The target is coenzyme PQQ synthesis protein D (PqqD) from Bacillota, possibly a single domain of the protein. Its binding site is built from strands, the loops beside them and a short stretch of helix, and it mixes hydrophobic side chains with a few charged ones.

Target sequence: MKIKEGYLVREIADCYIVVPVGERVIEFKGIMTLNDTGNFIWRCLTEDISYNQLLTSILDEYEIDEVTAKADLDDFIQSARESGVLEE

Starting minibinder, 91 residues: RKLSKEELYRLLRLFLKLINSMFKGKPPSEEDLKELKGMKVTEEQIDEIFELLKKLIKKGILSVEKDKNGNPIAIIIKDQEKIDEFIKKIQ

Backbone model:
């Protein structure tokens, strides 16, 4: 899975905003803001990566347990699907 | 292409509406999305608008409202006349 091309992330007001460009504005279905963990996940998804590889990357980057990491990742994936930015 | 003063102001107001909807967890209006689509904003123009927003916040012309947890809930205009003056200067 990976993030579709044509989406930018820009920081404003201490958070990260997903901004569609070009033709992506037409299909953008939702608003996606990212915290620091979400920004990290987004950066990992700039290239095709499996769920388990992505979960491992989160666990290596942060001092959090696997249950919390899975919950954060599942929430991100759900939000990315609803916004239409995820390519699976 | 460089944005005109009117286009820059229009995009500034549009992005404030979109960002404030995002902070409140609400979808932007269909009218605002149509307007954004119609302007065909490039990546460079998005960078221009975000830099302007950041400068206006730093100068206190816009302010960030936050909830008790420190999460942003709105960017509000503190001084409308200074926005107009600032946009006039960068041309």
């Amino acid at each position: 899975m990976k993030i579709k091309e044509g989406y930018l992330v820009r920081e404003i007001a201490d958070c990260y905003i997903v901004v569609p460009v070009g033709e992506r504005v037409i299909e953008f279905k939702g608003i996606m803001t990212l915290n620091d963990t979400g920004n990290f996940i987004w950066r990992c998804l700039t290239e095709d990566i499996s769920y388990n590889q992505l979960l491992t990357s989160i666990l290596d980057e942060y001092e959090i347990d696997e249950v919390t990491a899975k919950a954060d990742l599942d929430d991100f994936i759900q939000s990315a699907r609803e916004s239409g930015v995820l390519e699976e | 292409r460089k944005l005109s003063k009117e286009e820059l102001y229009r995009l500034l107001r549009l992005f404030l509406k979109l960002i404030n909807s995002m902070f409140k967890g609400k979808p932007p209006s269909e009218e605002d999305l149509k307007e954004l689509k119609g302007m065909k904003v490039t990546e460079e123009q998005i960078d221009e608008i975000f830099e302007l927003l950041k400068k206006l916040i730093k100068k206190g012309i816009l302010s960030v409202e936050k909830d008790k947890n420190g999460n942003p809930i709105a960017i509000i205009i503190k001084d409308q006349e200074k926005i107009d003056e600032f946009i006039k200067k960068i041309q």

The binder initially rests mainly on three helices. Helix 1 meets the target's Val19, Ile17 and Ile31, and helix 2 meets its Val25 and Ile26. Helix 3 covers the target's Leu8, Ile12 and Val19 and forms two salt bridges with its Arg10. Each mutant carries replacements in the binder and is compared with the current lead, the best design so far. All structures and binding effects here are computed estimates that experiments would have to confirm.

The first mutant, K37V, is probably a neutral change. In helix 2, valine touches the target's Val25 and Ile26 just as lysine did, while two contacts with the target's Ile31 and Thr33 fade elsewhere. Lysine's charge seems dispensable here.

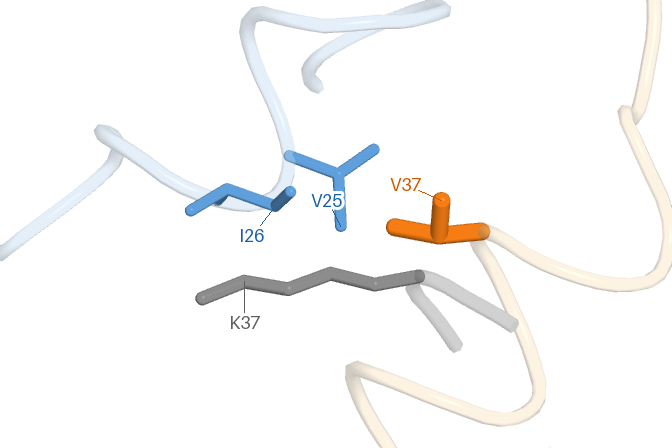
K37V beside target Val25 and Ile26, with the old side chain gray, the new one orange and target residues blue. Dashes in these pictures mark polar contacts in a single prediction; only those that persist from model to model count as bonds in the text.

Under V41Y, predicted binding is unaffected. This loop valine only grazed the target's Gly22, whereas tyrosine hydrogen-bonds to the target's Pro20 backbone and leans on its Val25. The binder's Leu36 loses Val25, however, so the new contacts may partly displace old ones.

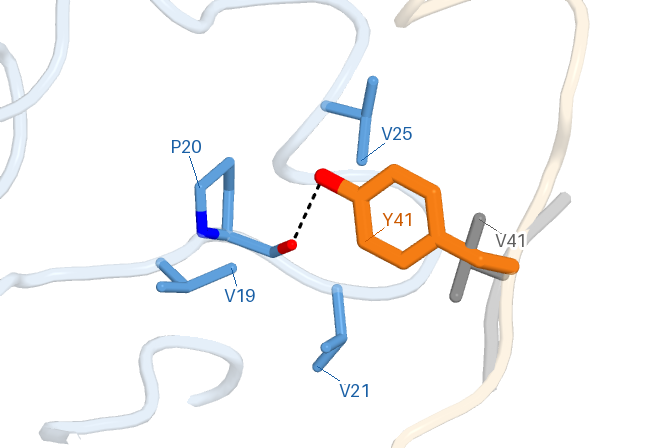
V41Y with target Val19, Pro20, Val21 and Val25.

With F23M and L36F together, binding is expected to stay level with the current lead. In helix 1, methionine only brushes the target's Ala13 and Cys15, where phenylalanine sat firmly. In helix 2, the new ring keeps the target's Val25 and adds its Pro20 and Phe28. A loss and a gain may be cancelling.

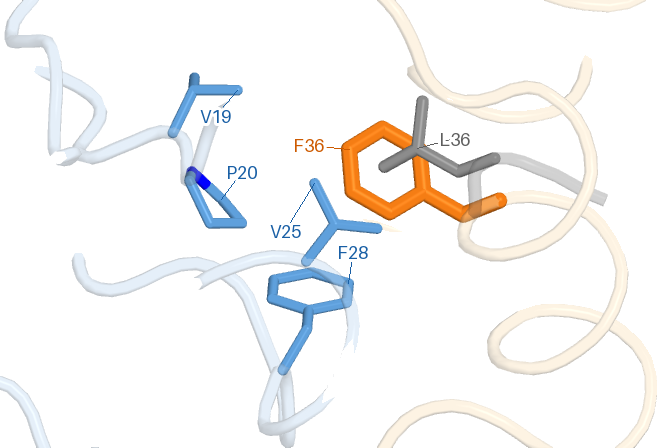
L36F with target Val19, Pro20, Val25 and Phe28.

The pair M22P and K66P is affinity-neutral in the prediction. Proline 22, in helix 1, keeps the target's Ile31 but gives up its Ile17 and Thr33, and proline 66, in strand 1, forfeits a salt bridge to the target's Asp14. The binder settles into a different position, where fresh contacts, including its Phe50 with the target's Ile17, may compensate.

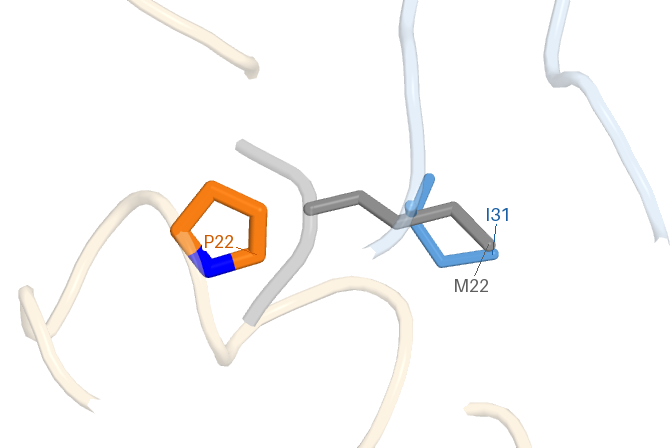
M22P near target Ile31, with the old binder laid onto the new pose.

The model suggests that L36Y leaves affinity where it was. Tyrosine keeps leucine's contact with the target's Val25 and both touches its Pro20 and hydrogen-bonds to that residue's backbone. Meanwhile the binder's Lys54 loses its bond to the target's Glu11 backbone. An added hydrogen bond need not give a net gain.

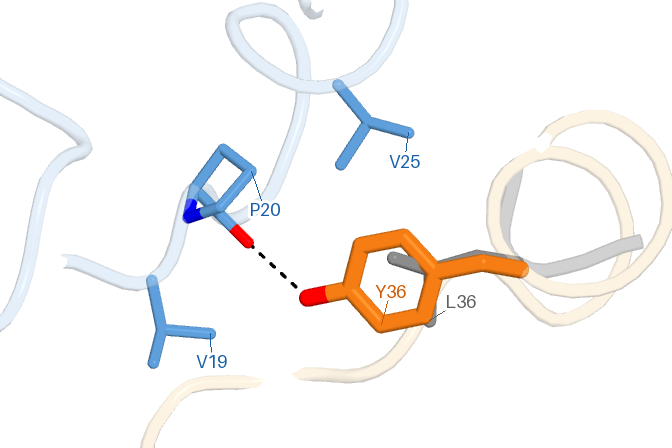
L36Y with target Val19, Pro20 and Val25.

F50S probably makes a worse binder. From helix 3, phenylalanine spans the target's Arg10, Ile12 and Val19, but serine reaches only Arg10. Other contacts go too, including that of the binder's Ile57 with Ile12. The small polar side chain likely leaves a hydrophobic patch poorly covered.

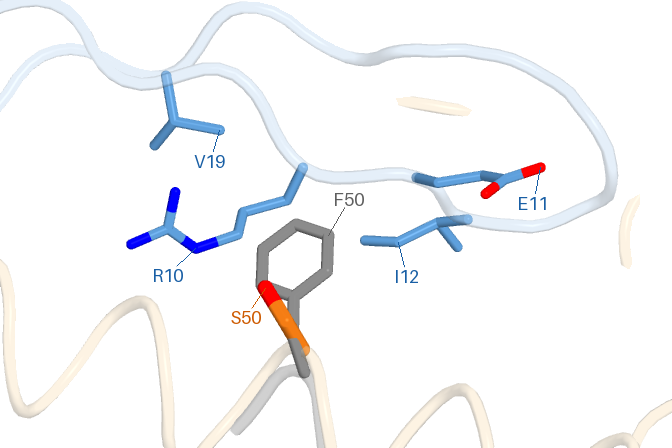
F50S with target Arg10, Glu11, Ile12 and Val19.

Under E43Q combined with F50S, predicted binding is far worse. The binder can no longer be placed reliably, so new contacts cannot be read. Its Glu43, in helix 3, lay against the target's Leu8 and formed a salt bridge with its Arg10. Since the drop exceeds that of F50S alone, the charge probably matters, at least once the ring is gone.

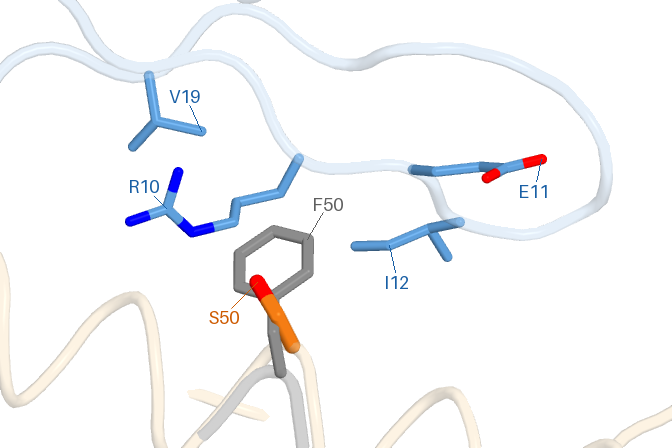
F50S, from the double mutant, with target Arg10, Glu11, Ile12 and Val19.

Once I57V is introduced, binding is expected to hold steady. Valine is one carbon smaller, yet it still reaches the target's Ile12 from helix 3. Although two contacts elsewhere lapse, this position appears to tolerate a modest trim that preserves hydrophobic character.

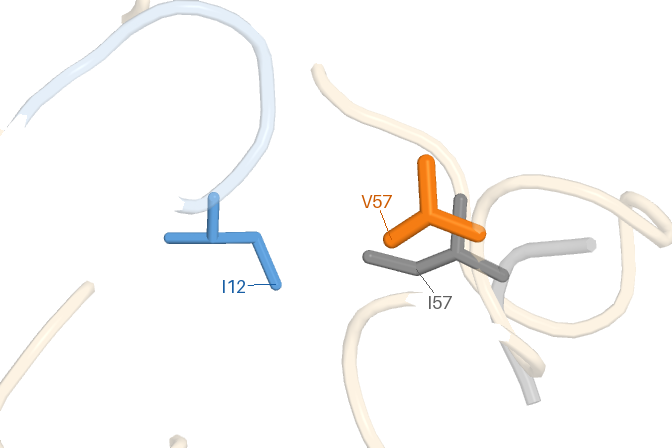
I57V beside target Ile12.

Together, L33V and F50Y are computed to reduce affinity sharply, and no dependable binding arrangement emerges. The binder's Leu33, in helix 2, only skimmed the target's Val25, while its Phe50 was central to the interface. An added hydroxyl may fit badly near the target's Ile12 and Val19, but valine is also a poorer helix former than leucine, and either replacement could be responsible.

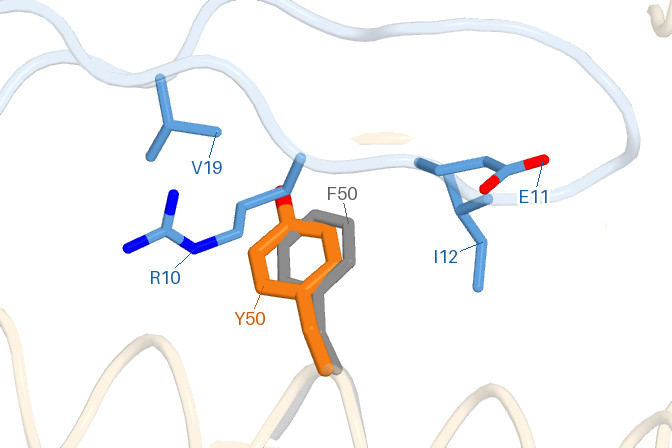
F50Y with target Arg10, Glu11, Ile12 and Val19.

The model suggests that F23I leaves affinity unchanged. Isoleucine makes only glancing contact with the target's Ala13 and Cys15, which the ring had covered, and with its Thr33. The binder's Ile75 now meets the target's Ile12 and Ala13, perhaps making up the difference.

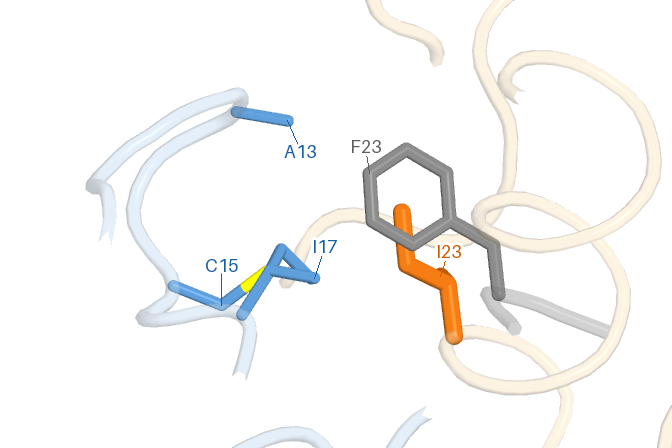
F23I with target Ala13, Cys15 and Ile17.

D47S is probably neutral for binding. The helix 3 salt bridge to the target's Arg10 becomes a hydrogen bond from serine. With the binder's Glu43 still there to balance the arginine's charge, a neutral polar partner seems sufficient.

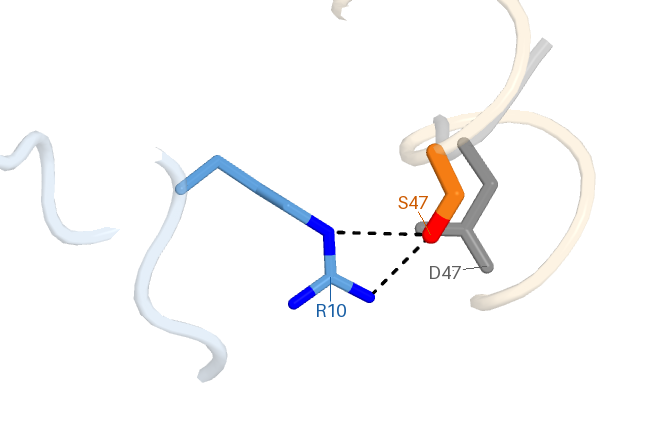
D47S beside target Arg10.

Under K37Y, predicted binding is better. Tyrosine retains lysine's contacts with the target's Val25 and Ile26, extends over its Gly22 and Glu23, and hydrogen-bonds to Glu23. Where valine merely preserved the old contacts, a broad ring with a polar tip appears to suit both the hydrophobic surface and the acidic residue beside it. This mutant becomes the current lead.

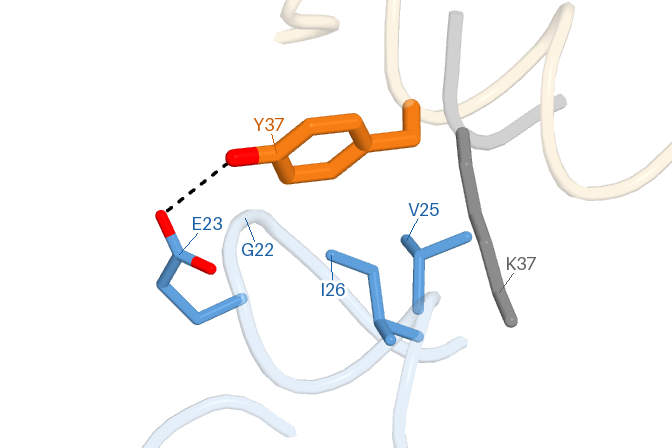
K37Y with target Gly22, Glu23, Val25 and Ile26.

With G38N added, binding is expected to match the current lead. Neither glycine nor asparagine at this helix 2 position engages the target consistently, even though it adjoins the binder's Tyr37. The replacement is not kept.

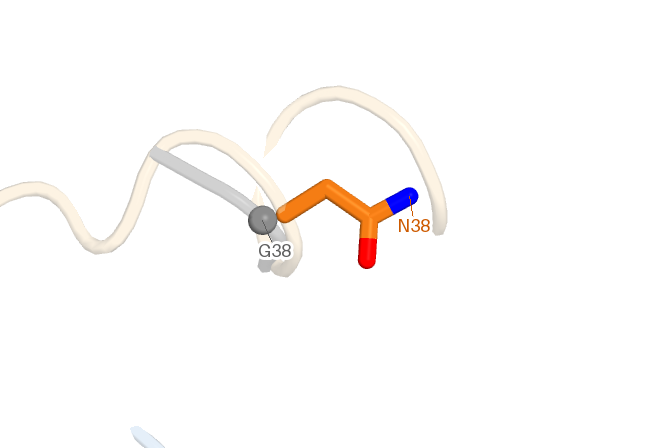
G38N, with no target residue close enough to be drawn.

The combination of M22Q and E48L is modelled as affinity-neutral. Methionine touched the target's Ile17 and Ile31, and glutamine trades Ile17 for the target's Met32 and Thr33. Position 48, in helix 3, has no lasting contact with the target as either residue. One set of contacts seems simply to replace another, and the lead stands.

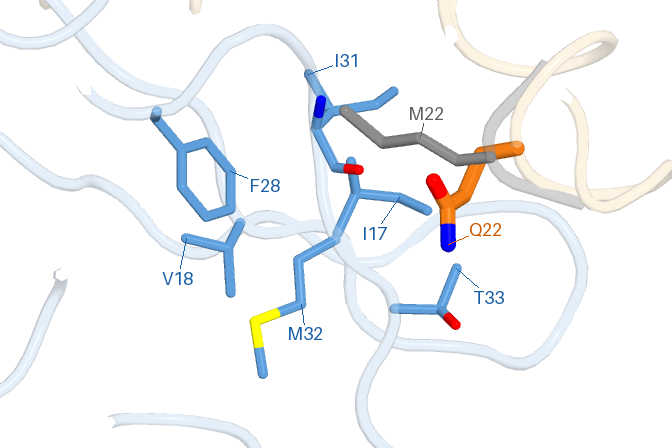
M22Q with target Ile17, Val18, Phe28, Ile31, Met32 and Thr33.

The model suggests that K17N with M22Q leaves affinity far higher than before. This time glutamine hydrogen-bonds to the target's Val18 backbone and lies against its Val18 and Ile31, while the main chain at position 22 bonds to that of the target's Thr33. Nearby in helix 1, the binder's Leu18 gains the target's Phe28, and its Ile19 gains the target's Ile12 and Ile17, although a few other contacts are lost.

Position 17 stays clear of the target before and after. Asparagine there might help helix 1 seat differently, or E48L might have masked a benefit of glutamine in the previous mutant. Neither K17N nor M22Q is tested alone, so the credit belongs to the pair, which joins K37Y in the current lead.

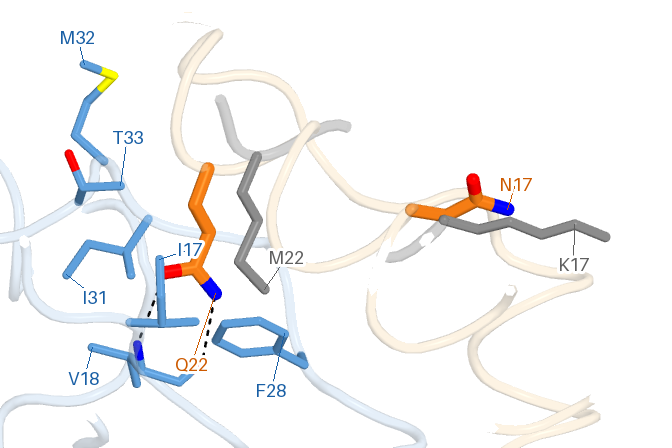
The M22Q and K17N mutant, with target Ile17, Val18, Phe28, Ile31, Met32 and Thr33.

F23V with Y37R probably makes a much worse binder. Valine loses the target's Cys15 and hardly reaches its Thr33. Arginine keeps the target's Val25 and bonds to its Phe28 backbone, but abandons its Gly22, Glu23 and Ile26. The binder also moves, and its Leu18 and Ile19 lose their recently gained contacts. Two rings disappear at once, so their costs cannot be separated.

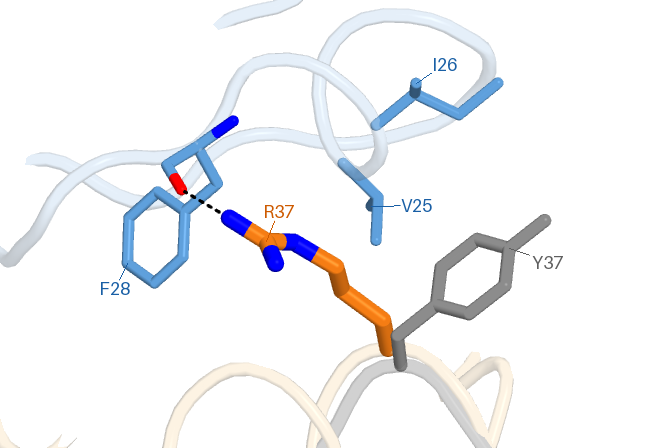
Y37R with target Val25, Ile26 and Phe28, the old binder laid onto the new pose.

Under Y37F, predicted binding is worse. Phenylalanine covers the same target residues as tyrosine, Gly22, Glu23, Val25 and Ile26, but cannot hydrogen-bond to Glu23. Because only the hydroxyl is removed, this is good evidence that the bond contributes beyond what the ring supplies.

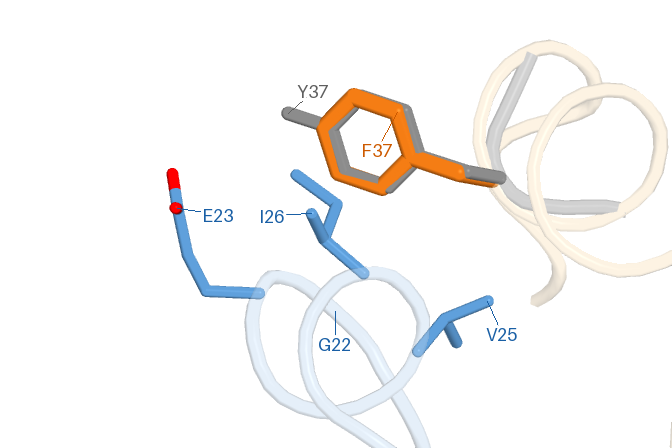
Y37F with target Gly22, Glu23, Val25 and Ile26.

Once P27M is made, binding is expected to fall far below that of the current lead. This loop proline sat lightly by the target's Lys29 and Gly30, and methionine makes fuller contact with its Lys29 and Ile31. Yet the binder's Leu18 and Leu33 both lose the target's Phe28. Proline's rigidity may hold the loop between helices 1 and 2 in a shape that lets both leucines reach that ring.

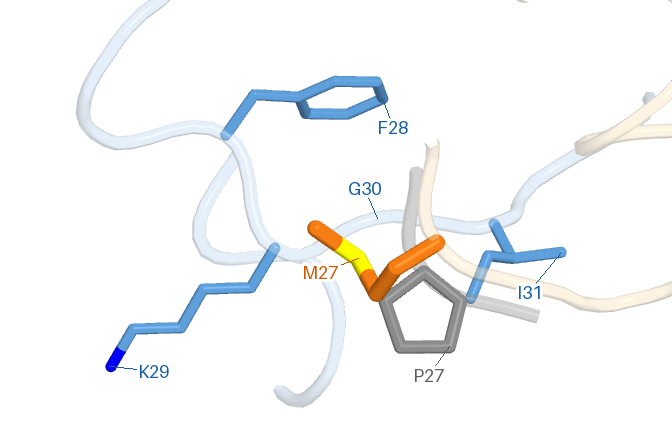
P27M with target Phe28, Lys29, Gly30 and Ile31.

The pair Q22K and K24Y is predicted to be strongly affinity-reducing. Lysine 22 touches the target's Ile31 and Thr33, but the hydrogen bonds to the Val18 and Thr33 backbones are gone. Tyrosine 24, also in helix 1, loses the old lysine's faint contact with the target's Met32. The binder's Leu18 and Ile19 again let go of the target's Phe28, Ile12 and Ile17. Losing glutamine's anchorage is a plausible cause, though K24Y may share the blame.

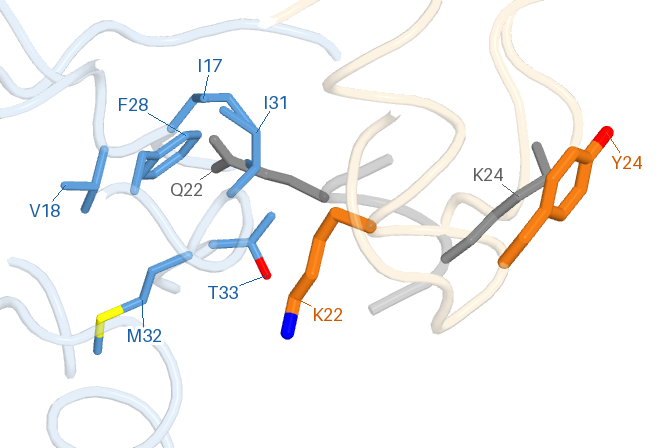
Q22K and K24Y with target Ile17, Val18, Phe28, Ile31, Met32 and Thr33.

The best design overall carries K17N, M22Q and K37Y. Its interface is modelled with confidence, and it is predicted to bind far better than the starting minibinder.

Final sequence: RKLSKEELYRLLRLFLNLINSQFKGKPPSEEDLKELYGMKVTEEQIDEIFELLKKLIKKGILSVEKDKNGNPIAIIIKDQEKIDEFIKKIQ

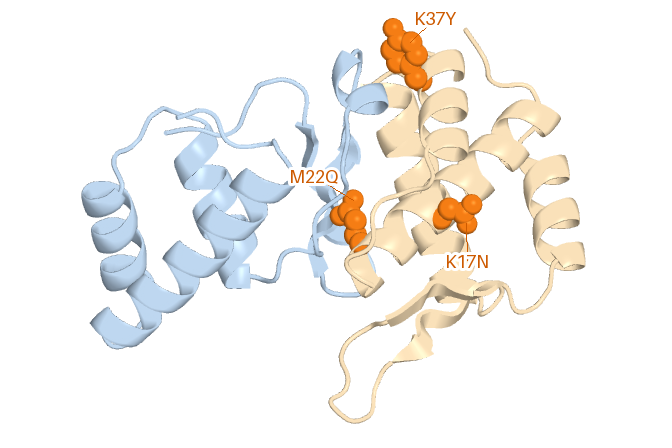
The whole final complex, with the target pale blue, the binder pale orange and the side chains that differ from the start as orange spheres.

For this target, the predictions favor hydrophobic coverage secured by a few well-placed polar groups. At binder position 50 they favor phenylalanine over the target's Arg10, Ile12, Ile17 and Val19, with an acidic residue at 43 to pair with Arg10. At 37 they favor tyrosine, whose ring covers the target's Val25 and Ile26 and whose hydroxyl appears to secure Glu23. Glutamine at 22, together with asparagine at 17, is favored for bonding to the target's backbone, in an arrangement that puts the binder's Leu18 against the target's Phe28 and its Ile19 against the target's Ile12 and Ile17.

In the earlier designs, binder positions 23, 36, 41, 47 and 57 accept some substitution without predicted gain. The predictions argue against a small polar residue at 50, removing the hydroxyl at 37, and exchanging the binder's Pro27 for a flexible methionine. More generally, they discourage adding local contacts at the expense of the binder's hold on the target's Ile12 and Phe28.